Designing a nanobody against a peptidase C39 domain

The target is a peptidase C39 domain-containing protein from Chloroflexota, and the sequence used here may be just one domain of it.

Target sequence: MPKPSIIPLEHHQQEHSASCLAACAVMVWSHLGVSVPEAEMRRILKTRPYAGAHPINLLRLSELGYTGWPFEGTEQGLRQRVVEGQPVIVCLWTAVLRHWADRSGADYQHTVVVVGWDDSSVLVHDPVLQYGPIELSWSEFRDTWRYTRQMMAVIEPSE

The binder is a nanobody (VHH), numbered sequentially along its chain rather than by an antibody scheme.

Starting design: QVQLVESGGGLVQAGGSLRLSCTASGYIDGIYAMAWYRQAPGKERELVAAILDDDAKIYADSVKGRFTISRDNTKNTVSLQMDSLKPEDTAVYYCNAARTKNLYRSADGFWGQGTQVTVSS

The predicted pose of the binder on its target:
């Protein structure tokens, strides 16, 4: 499988501690040519203070002409979608992520957007950060992704 | 754990109908969405229909107008009425229960074992 080009995604930092899914959806929608404030995306996805939003709420984008849904993915499926230029939202557990050091002791589901990969690393936009993308080693990525049963989601225009 | 039991699959001719049912039991607190997915051989699971905690109903484009999802909260049961079935609807259909974010390391959500739907021409 050929190494992909990096998907050009404009980074968006999450506005609240529980708004990672909304921030990921903002980034992916911007890539598809749709710009909305995160506050509007939080409303669409029924984002709750402190509890956030389960990725199944991406299905609510159907009211706006987009489909999205979480599913249990495979590494091969993830790699292939990125090769095809499709950004992929993934759910990770935060306890083992190195760049989450200032949040150590918290272990919960968090979402990021995968935009590239090579033999050694996965390139992600993590909305907790002011900038992106950043690299995760494949070892680090796999360790945290397996605890969500490799949950991933994509957003596409409806047909 | 939540246990999900699907029923209602089978063999039907094109143009026919089936009604799938999924009942949740066990520790069901915190379930706020139930969904039907399907998987044909060699393909990833794809969403068919979902019903969310506010009764929002969402359908894949390929089934809109033919399938209807419904929920009976008193029995923790979700049903999928499938009308005007086509050979391309042939797949194993899985029920999924989605929960809010949780503090466990295991994946969020639960799956049934699946029920086969076969649509012959």
């Amino acid at each position: 499988m050929p190494k992909p080009s990096i998907i050009p995604l404009e980074h968006h930092q999450q506005e609240h501690s529980a708004s990672c899914l909304a921030a990921c959806a903002v980034m992916v929608w911007s890539h598809l040519g749709v710009s909305v404030p995160e506050a509007e995306m939080r409303r669409i996805l029924k984002t709750r203070p402190y509890a956030g939003a389960h990725p199944i709420n991406l299905l609510r984008l159907s009211e706006l002409g987009y489909t999205g849904w979480p599913f249990e993915g495979t590494e091969q499926g993830l790699r292939q979608r990125v090769v095809e230029g499709q950004p992929v939202i993934v759910c990770l557990w935060t306890a083992v992520l190195r760049h989450w050091a200032d949040r150590s002791g918290a272990d919960y589901q968090h979402t990021v957007v995968v935009v590239g990969w090579d033999d050694s690393s996965v390139l992600v936009h993590d909305p907790v950060l002011q900038y992106g993308p950043i690299e995760l080693s494949w070892s680090e990525f796999r360790d945290t992704w397996r605890y969500t049963r490799q949950m991933m989601a994509v957003i596409e225009p409806s047909e | 754990q939540v246990q999900l039991v699907e029923s209602g699959g089978g063999l039907v001719q094109a143009g026919g109908s089936l009604r799938l049912s999924c009942t949740a039991s066990g520790y069901i607190d915190g379930i706020y969405a139930m969904a039907w997915y399907r998987q044909a051989p060699g393909k990833e699971r794809e969403l068919v229909a979902a019903i969310l905690d506010d009764d929002a109903k969402i359908y894949a484009d390929s089934v809109k107008g033919r399938f209807t999802i419904s929920r009976d909260n008193t029995k923790n049961t979700v049903s999928l009425q499938m009308d005007s079935l086509k050979p391309e609807d042939t797949a194993v259909y899985y029920c999924n229960a989605a929960r809010t974010k949780n503090l466990y390391r295991s994946a969020d959500g639960f799956w049934g074992q699946g029920t086969q739907v076969t649509v012959s021409s």

The site centres on a helical stretch of the target bearing I56, L59 and R60, next to H54. Around it lie R48, a loop running from W69 to E72, and the region of D107 and Q109. Every structure and binding outcome here is a prediction from modelling, not a measurement.

In the starting model, binder A33 in CDR1 rests on target I56. In CDR2, binder L52, D53 and D54 gather around target R60. The binder's framework meets the target's W69 to E72 loop, while CDR3 reaches target H54, D107, Q109 and R149. Each candidate is made from the working design, the best so far, and compared with it.

Candidate 1. Would I58V likely compromise the binder's hold on the target? Prediction: unlikely; the hold probably stays about the same. Binder I58, in CDR2, packs against target L59, and valine keeps that contact. Both side chains are branched and nonpolar, so the extra carbon of isoleucine seems dispensable. The starting design remains the working design.

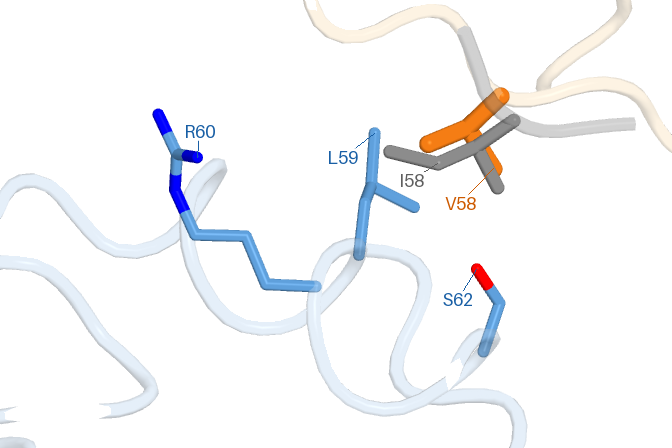
I58V near target L59, R60 and S62, with the old side chain in gray, the new one in orange and target residues in blue. Only one of the repeated predictions is pictured each time, with dashes for its possible hydrogen bonds; the description keeps to bonds found in a majority of the models.

Candidate 2. Can Y104R be regarded as beneficial for engaging the target? Prediction: no, it is detrimental. Binder Y104, in CDR3, only grazes target W93, and with arginine the model finds no reliable pose. So faint a contact does not explain the loss, though the aromatic ring may help shape the loop. Y104 stays.

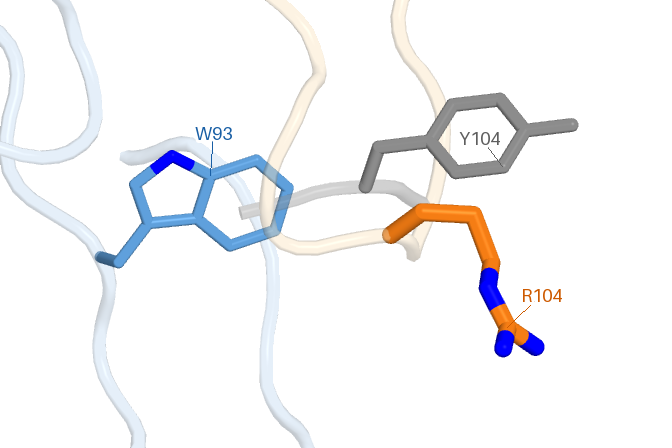
Y104R beside target W93.

Candidate 3. Does R105G improve binding, or is it a liability? Prediction: neither; it is roughly neutral. Binder R105, in CDR3, forms a salt bridge with target D107, whereas glycine makes no lasting contact. The bridge apparently adds little on balance, as is common when charges are exposed to water. The mutation is not carried forward.

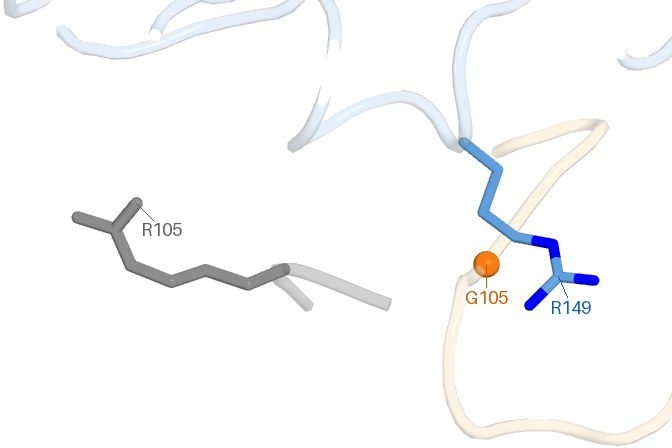
R105G near target R149, with the old binder overlaid on the new pose.

Candidate 4. With A107G, does binding to the target drop? Prediction: yes, it drops sharply. Binder A107, in CDR3, packs against target R149, and the glycine variant cannot be placed with confidence. Removing the methyl group takes away a packing surface and frees the backbone, either of which could unsettle the loop. A107 stays.

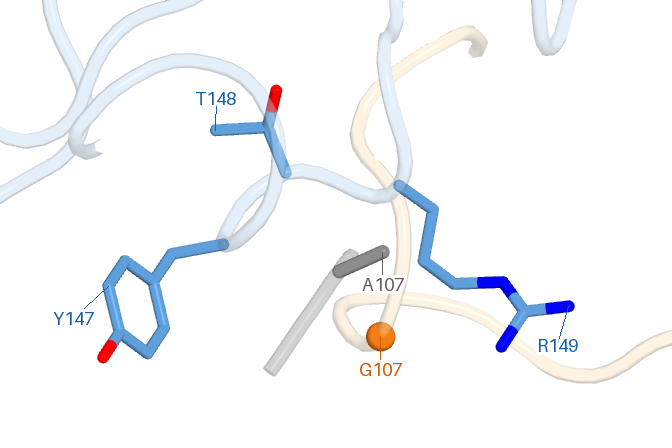
A107G near target Y147, T148 and R149, with the variant overlaid on the earlier pose.

Candidate 5. Can the S106A variant out-bind the working design? Prediction: no, it falls far short. Binder S106, in CDR3, has only a marginal contact with target W93, yet alanine leaves the complex without a dependable pose. The contacts do not account for this, although a polar side chain may suit this part of the loop better. The mutation is set aside.

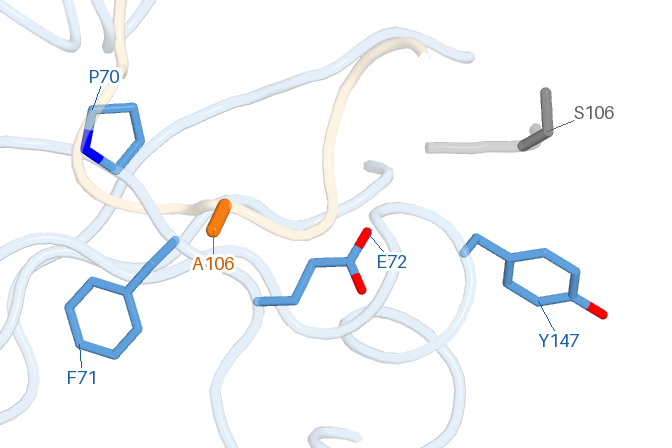
S106A near target P70, F71, E72 and Y147, with the variant overlaid on the earlier pose.

Candidate 6. Is K101Q deleterious to binding? Prediction: no, it is advantageous. Binder K101, in CDR3, packs on target Q109 and hydrogen-bonds to its backbone. Glutamine has no stable contact, but binder Y32 now packs on target N57 and hydrogen-bonds to target R60. The benefit may therefore be indirect, or may reflect one less positive charge near a site rich in arginine. K101Q joins the working design.

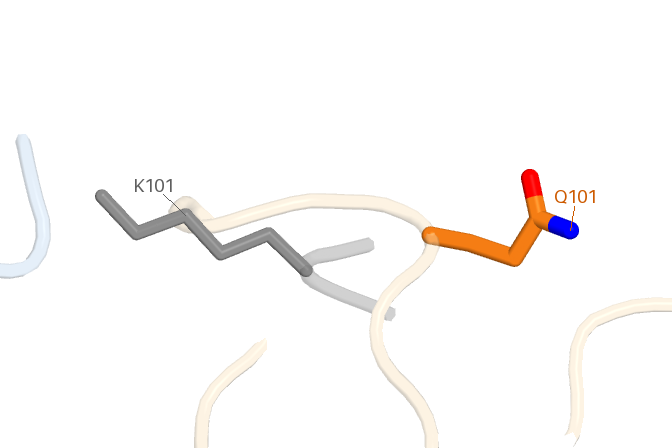
K101Q, with the old binder overlaid on the new pose and no target residue close enough to draw.

Candidate 7. Would A98S likely weaken the binder's hold? Prediction: unlikely; the hold probably tightens. In the current model, binder A98 at the base of CDR3 has no persistent contact, while serine packs on target I56 and the pose shifts. The backbone of binder T100 gains hydrogen bonds to target N57 and the backbone of target H54, and binder Q101 packs on target R48. Binder Y32 lets go of target I56 and N57. A small polar residue seems to let CDR3 settle against the helix. A98S is carried forward.

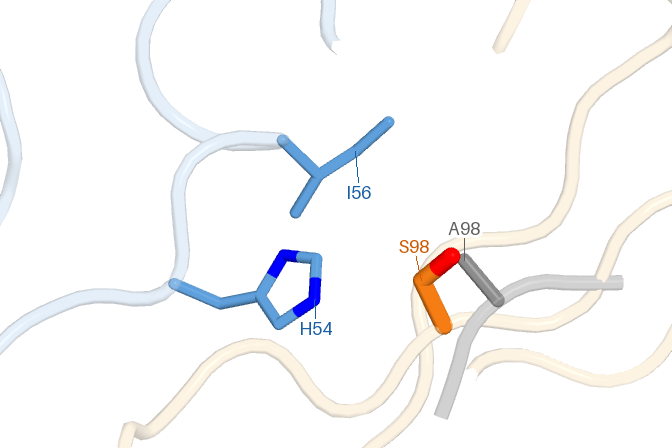
A98S beside target H54 and I56.

Candidate 8. Can S98H be regarded as beneficial for engagement? Prediction: no, it is strongly detrimental. Histidine keeps the serine's contact with target I56 and also reaches target H54. The ring is probably too bulky for the space beneath CDR3, so touching more of the target need not mean fitting it better. S98 stays.

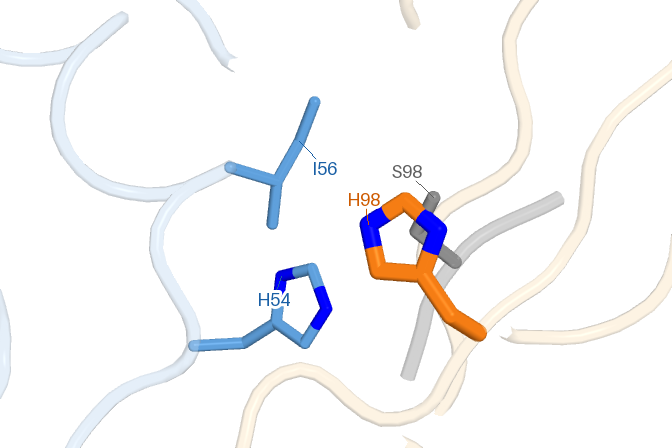
S98H beside target H54 and I56.

Candidate 9. Does T100N improve binding, or is it a liability? Prediction: it is a serious liability. Binder T100, in CDR3, bonds through its backbone to target H54 and N57, and asparagine holds neither. Binder N102 and L103 also lose target A51, while binder S98 trades target I56 for H54. Since the lost bonds at position 100 involve the backbone, branched threonine probably helps by setting the loop's shape. T100 stays.

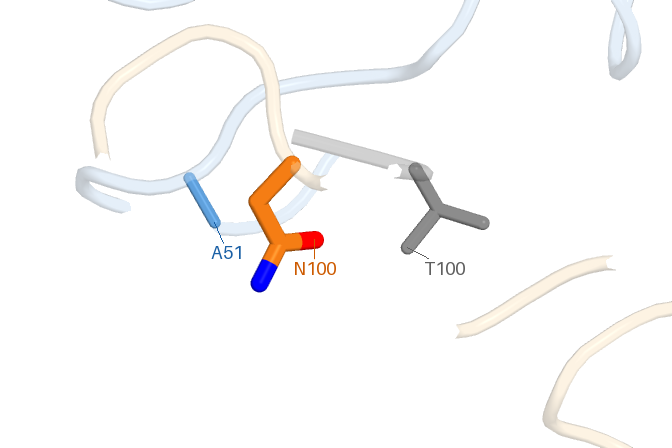
T100N near target A51, with the old binder overlaid on the new pose.

Candidate 10. With L52I, does binding drop? Prediction: yes, steeply. Binder L52, in CDR2, packs against target R60, whose long side chain offers a nonpolar flank. Isoleucine yields no trustworthy pose. It is the same size as leucine but branches nearer the backbone, which suggests that shape matters closely here. L52 stays.

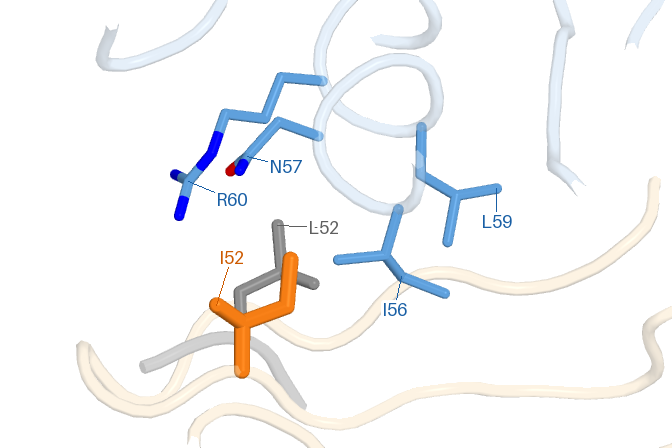
L52I near target I56, N57, L59 and R60.

Candidate 11. Can the R99I variant out-bind the working design? Prediction: no, it falls short. Binder R99, in CDR3, just brushes target H54 and I56, and isoleucine makes no steady contact. Binder S98 loses target I56, and binder T100 loses its backbone bonds to target H54 and N57. New contacts from binder Y32 to target N57 and binder L52 to target I56 apparently do not compensate. R99 may help position its neighbours, and it stays.

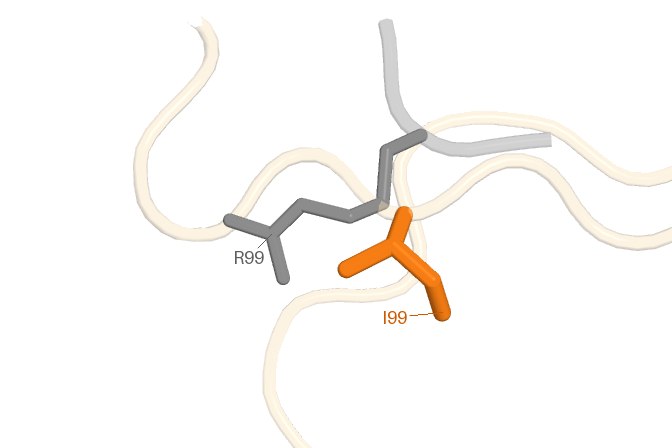
R99I, with no target residue close enough to draw.

Candidate 12. Is the pair Y32I and S106R deleterious to binding? Prediction: no, it is advantageous. In CDR1, binder Y32 has no stable contact at this stage, whereas isoleucine packs on target H54 and I56. In CDR3, binder S106 skims target Q109, whereas arginine lies against target W93, a ring well suited to a positive side chain. Binder S98, A107 and D108 gain contacts with target H54, while binder T100 gives up its backbone bonds and binder Q101 leaves target R48. Neither mutation can be credited alone, and both enter the working design.

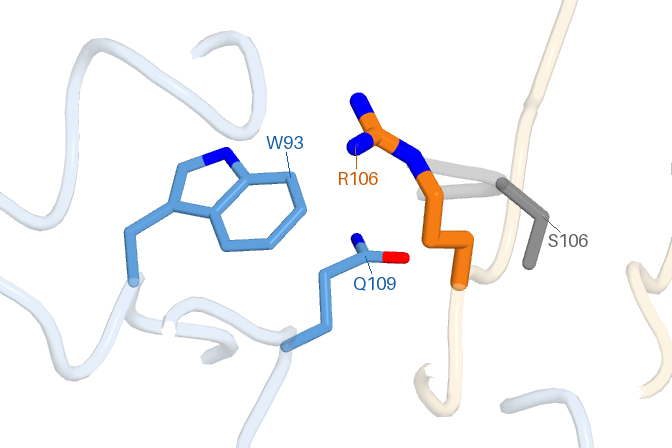
S106R near target W93 and Q109.

Candidate 13. Would D54Q likely compromise the binder's hold? Prediction: yes, it probably would. Binder D54, in CDR2, forms a salt bridge with target R60, and neutral glutamine keeps no regular contact. Binder R105 picks up packing on target Y50, but that seems a poor exchange for the charge pair. D54 stays.

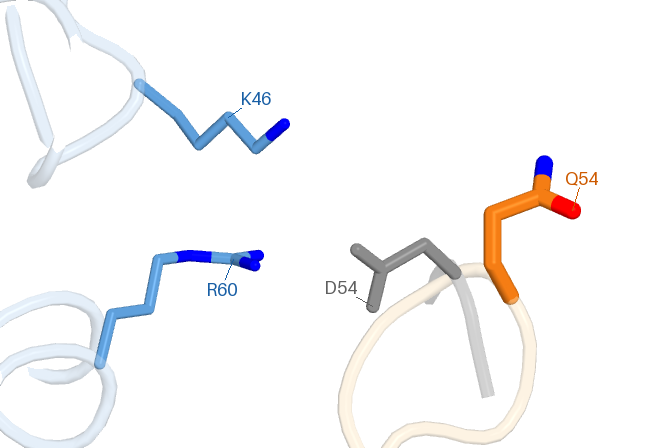
D54Q near target K46 and R60.

Candidate 14. Can R105S be regarded as beneficial for engagement? Prediction: yes, it is beneficial. Binder R105 by now hydrogen-bonds to target S17, Y50 and Y108 and packs on target S17, A18, A51 and Y108. Serine merely grazes target Q109. However, binder L103 now packs on target Y108, and binder R106 leaves target W93 to hydrogen-bond with target Q109, while binder A107 loses target H54. Removing the long side chain may let its neighbours seat better. Glycine's neutral result in an earlier background also suggests that arginine is dispensable here. R105S is carried forward.

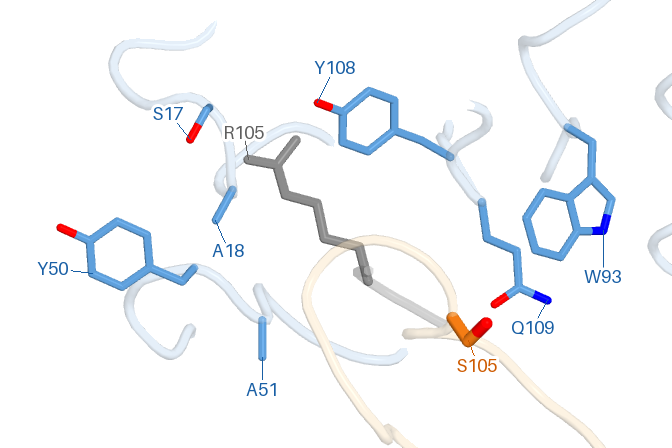
R105S near target S17, A18, Y50, A51, W93, Y108 and Q109.

Candidate 15. Does D53E improve binding, or is it a liability? Prediction: it is a liability. Binder D53, in CDR2, forms salt bridges with target R48 and R60, but glutamate hardly reaches R60. Binder D108 also loses its hydrogen bond to target Q109. The charge is unchanged, so the longer side chain probably misplaces it. D53 stays.

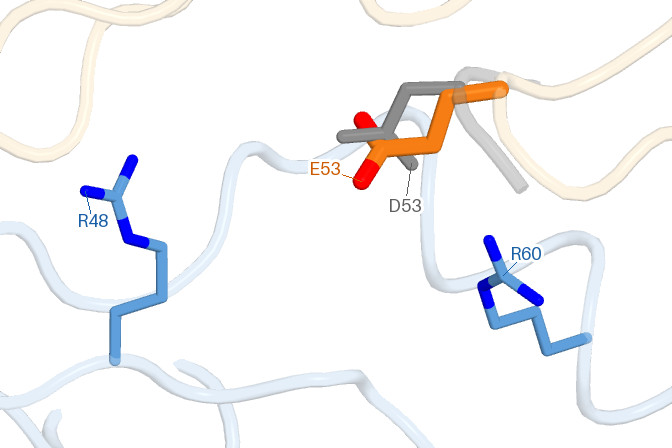
D53E near target R48 and R60.

Candidate 16. With S98W and L103V together, does binding drop? Prediction: yes, by a wide margin. Tryptophan keeps the serine's contacts with target H54 and I56 and extends to target P70 and M151. Binder L103 packs on target Y108, whereas the shorter valine only skirts target Y50, D107 and Y108. Binder R106 returns to target W93 and loses its bond to the backbone of target Q109. Binder E44 loses its packing on target F71, and binder A107 on target P55. Crowding at position 98 would fit the histidine result, but the two effects cannot be separated. Neither mutation is kept.

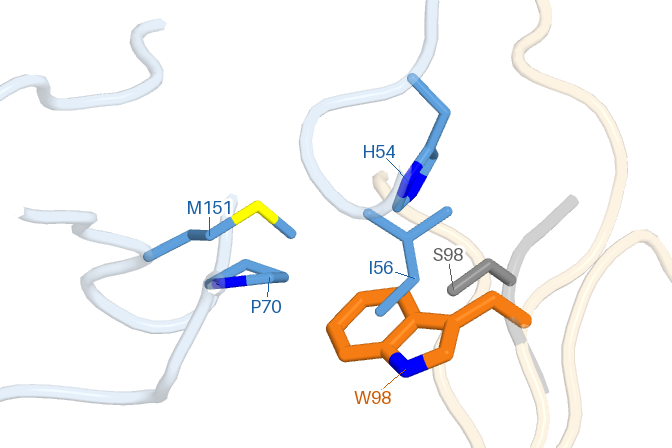
S98W near target H54, I56, P70 and M151.

Candidate 17. Can the variant with S98A and A107G out-bind the working design? Prediction: no, it falls far short. Alanine at binder position 98 still packs on target H54 and I56. Binder A107 packs on target P55 and Q109 and bonds to Q109 through its backbone, while glycine only brushes target W93 and Q109. Binder L103 loses target Y108, and binder R106 exchanges its bonds to target Q109 for packing on target W93, although binder Q101 gains packing on target Q109. Earlier single changes favored serine at 98 and alanine at 107, so both mutations may contribute. Neither is kept.

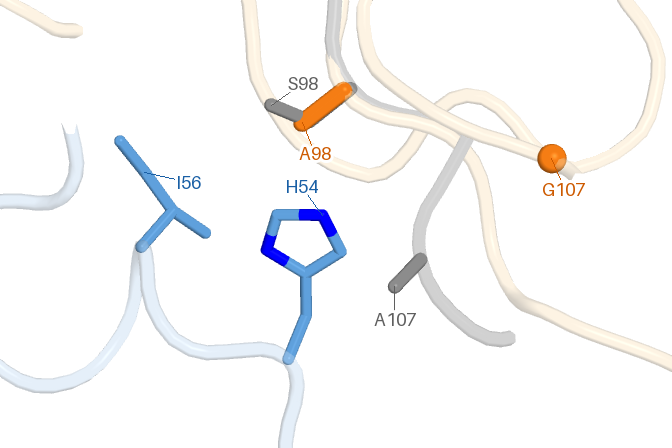
A107G and S98A, with target H54 and I56 drawn and the old binder overlaid on the new pose.

The best design overall is candidate 14, which carries Y32I, A98S, K101Q, R105S and S106R. It is predicted to bind far better than the starting design, and its interface is modelled with confidence.

Final design: QVQLVESGGGLVQAGGSLRLSCTASGYIDGIIAMAWYRQAPGKERELVAAILDDDAKIYADSVKGRFTISRDNTKNTVSLQMDSLKPEDTAVYYCNASRTQNLYSRADGFWGQGTQVTVSS

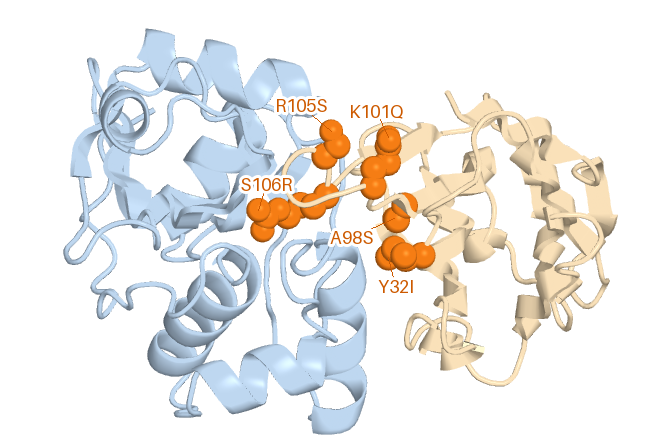
The final complex, with the target in pale blue, the binder in pale orange and side chains that differ from the start as orange spheres.

What does this target want from a binder? Around target R48 and R60, the predictions favor short acidic side chains at binder positions 53 and 54, with leucine at 52. Along target H54, I56 and L59, they favor compact packing from binder I32, A33 and S98, and either isoleucine or valine at 58. Near target Y108 and Q109, they favor a CDR3 with L103, R106, A107 and D108, supported by a small serine at 105 and neutral glutamine at 101, although I32 and R106 are only tested together. Binder framework residues Y37, E44, L47 and W111 cover the target's W69 to E72 loop, with E44 also pairing with target R81, but none of them is varied.

The predictions disfavor large rings at binder position 98, glycine at 107, alanine at 106, and even the mild-looking changes L52I and D53E. They also favor keeping binder R99, T100 and Y104, which may shape CDR3 despite having no firm target contact in the final model.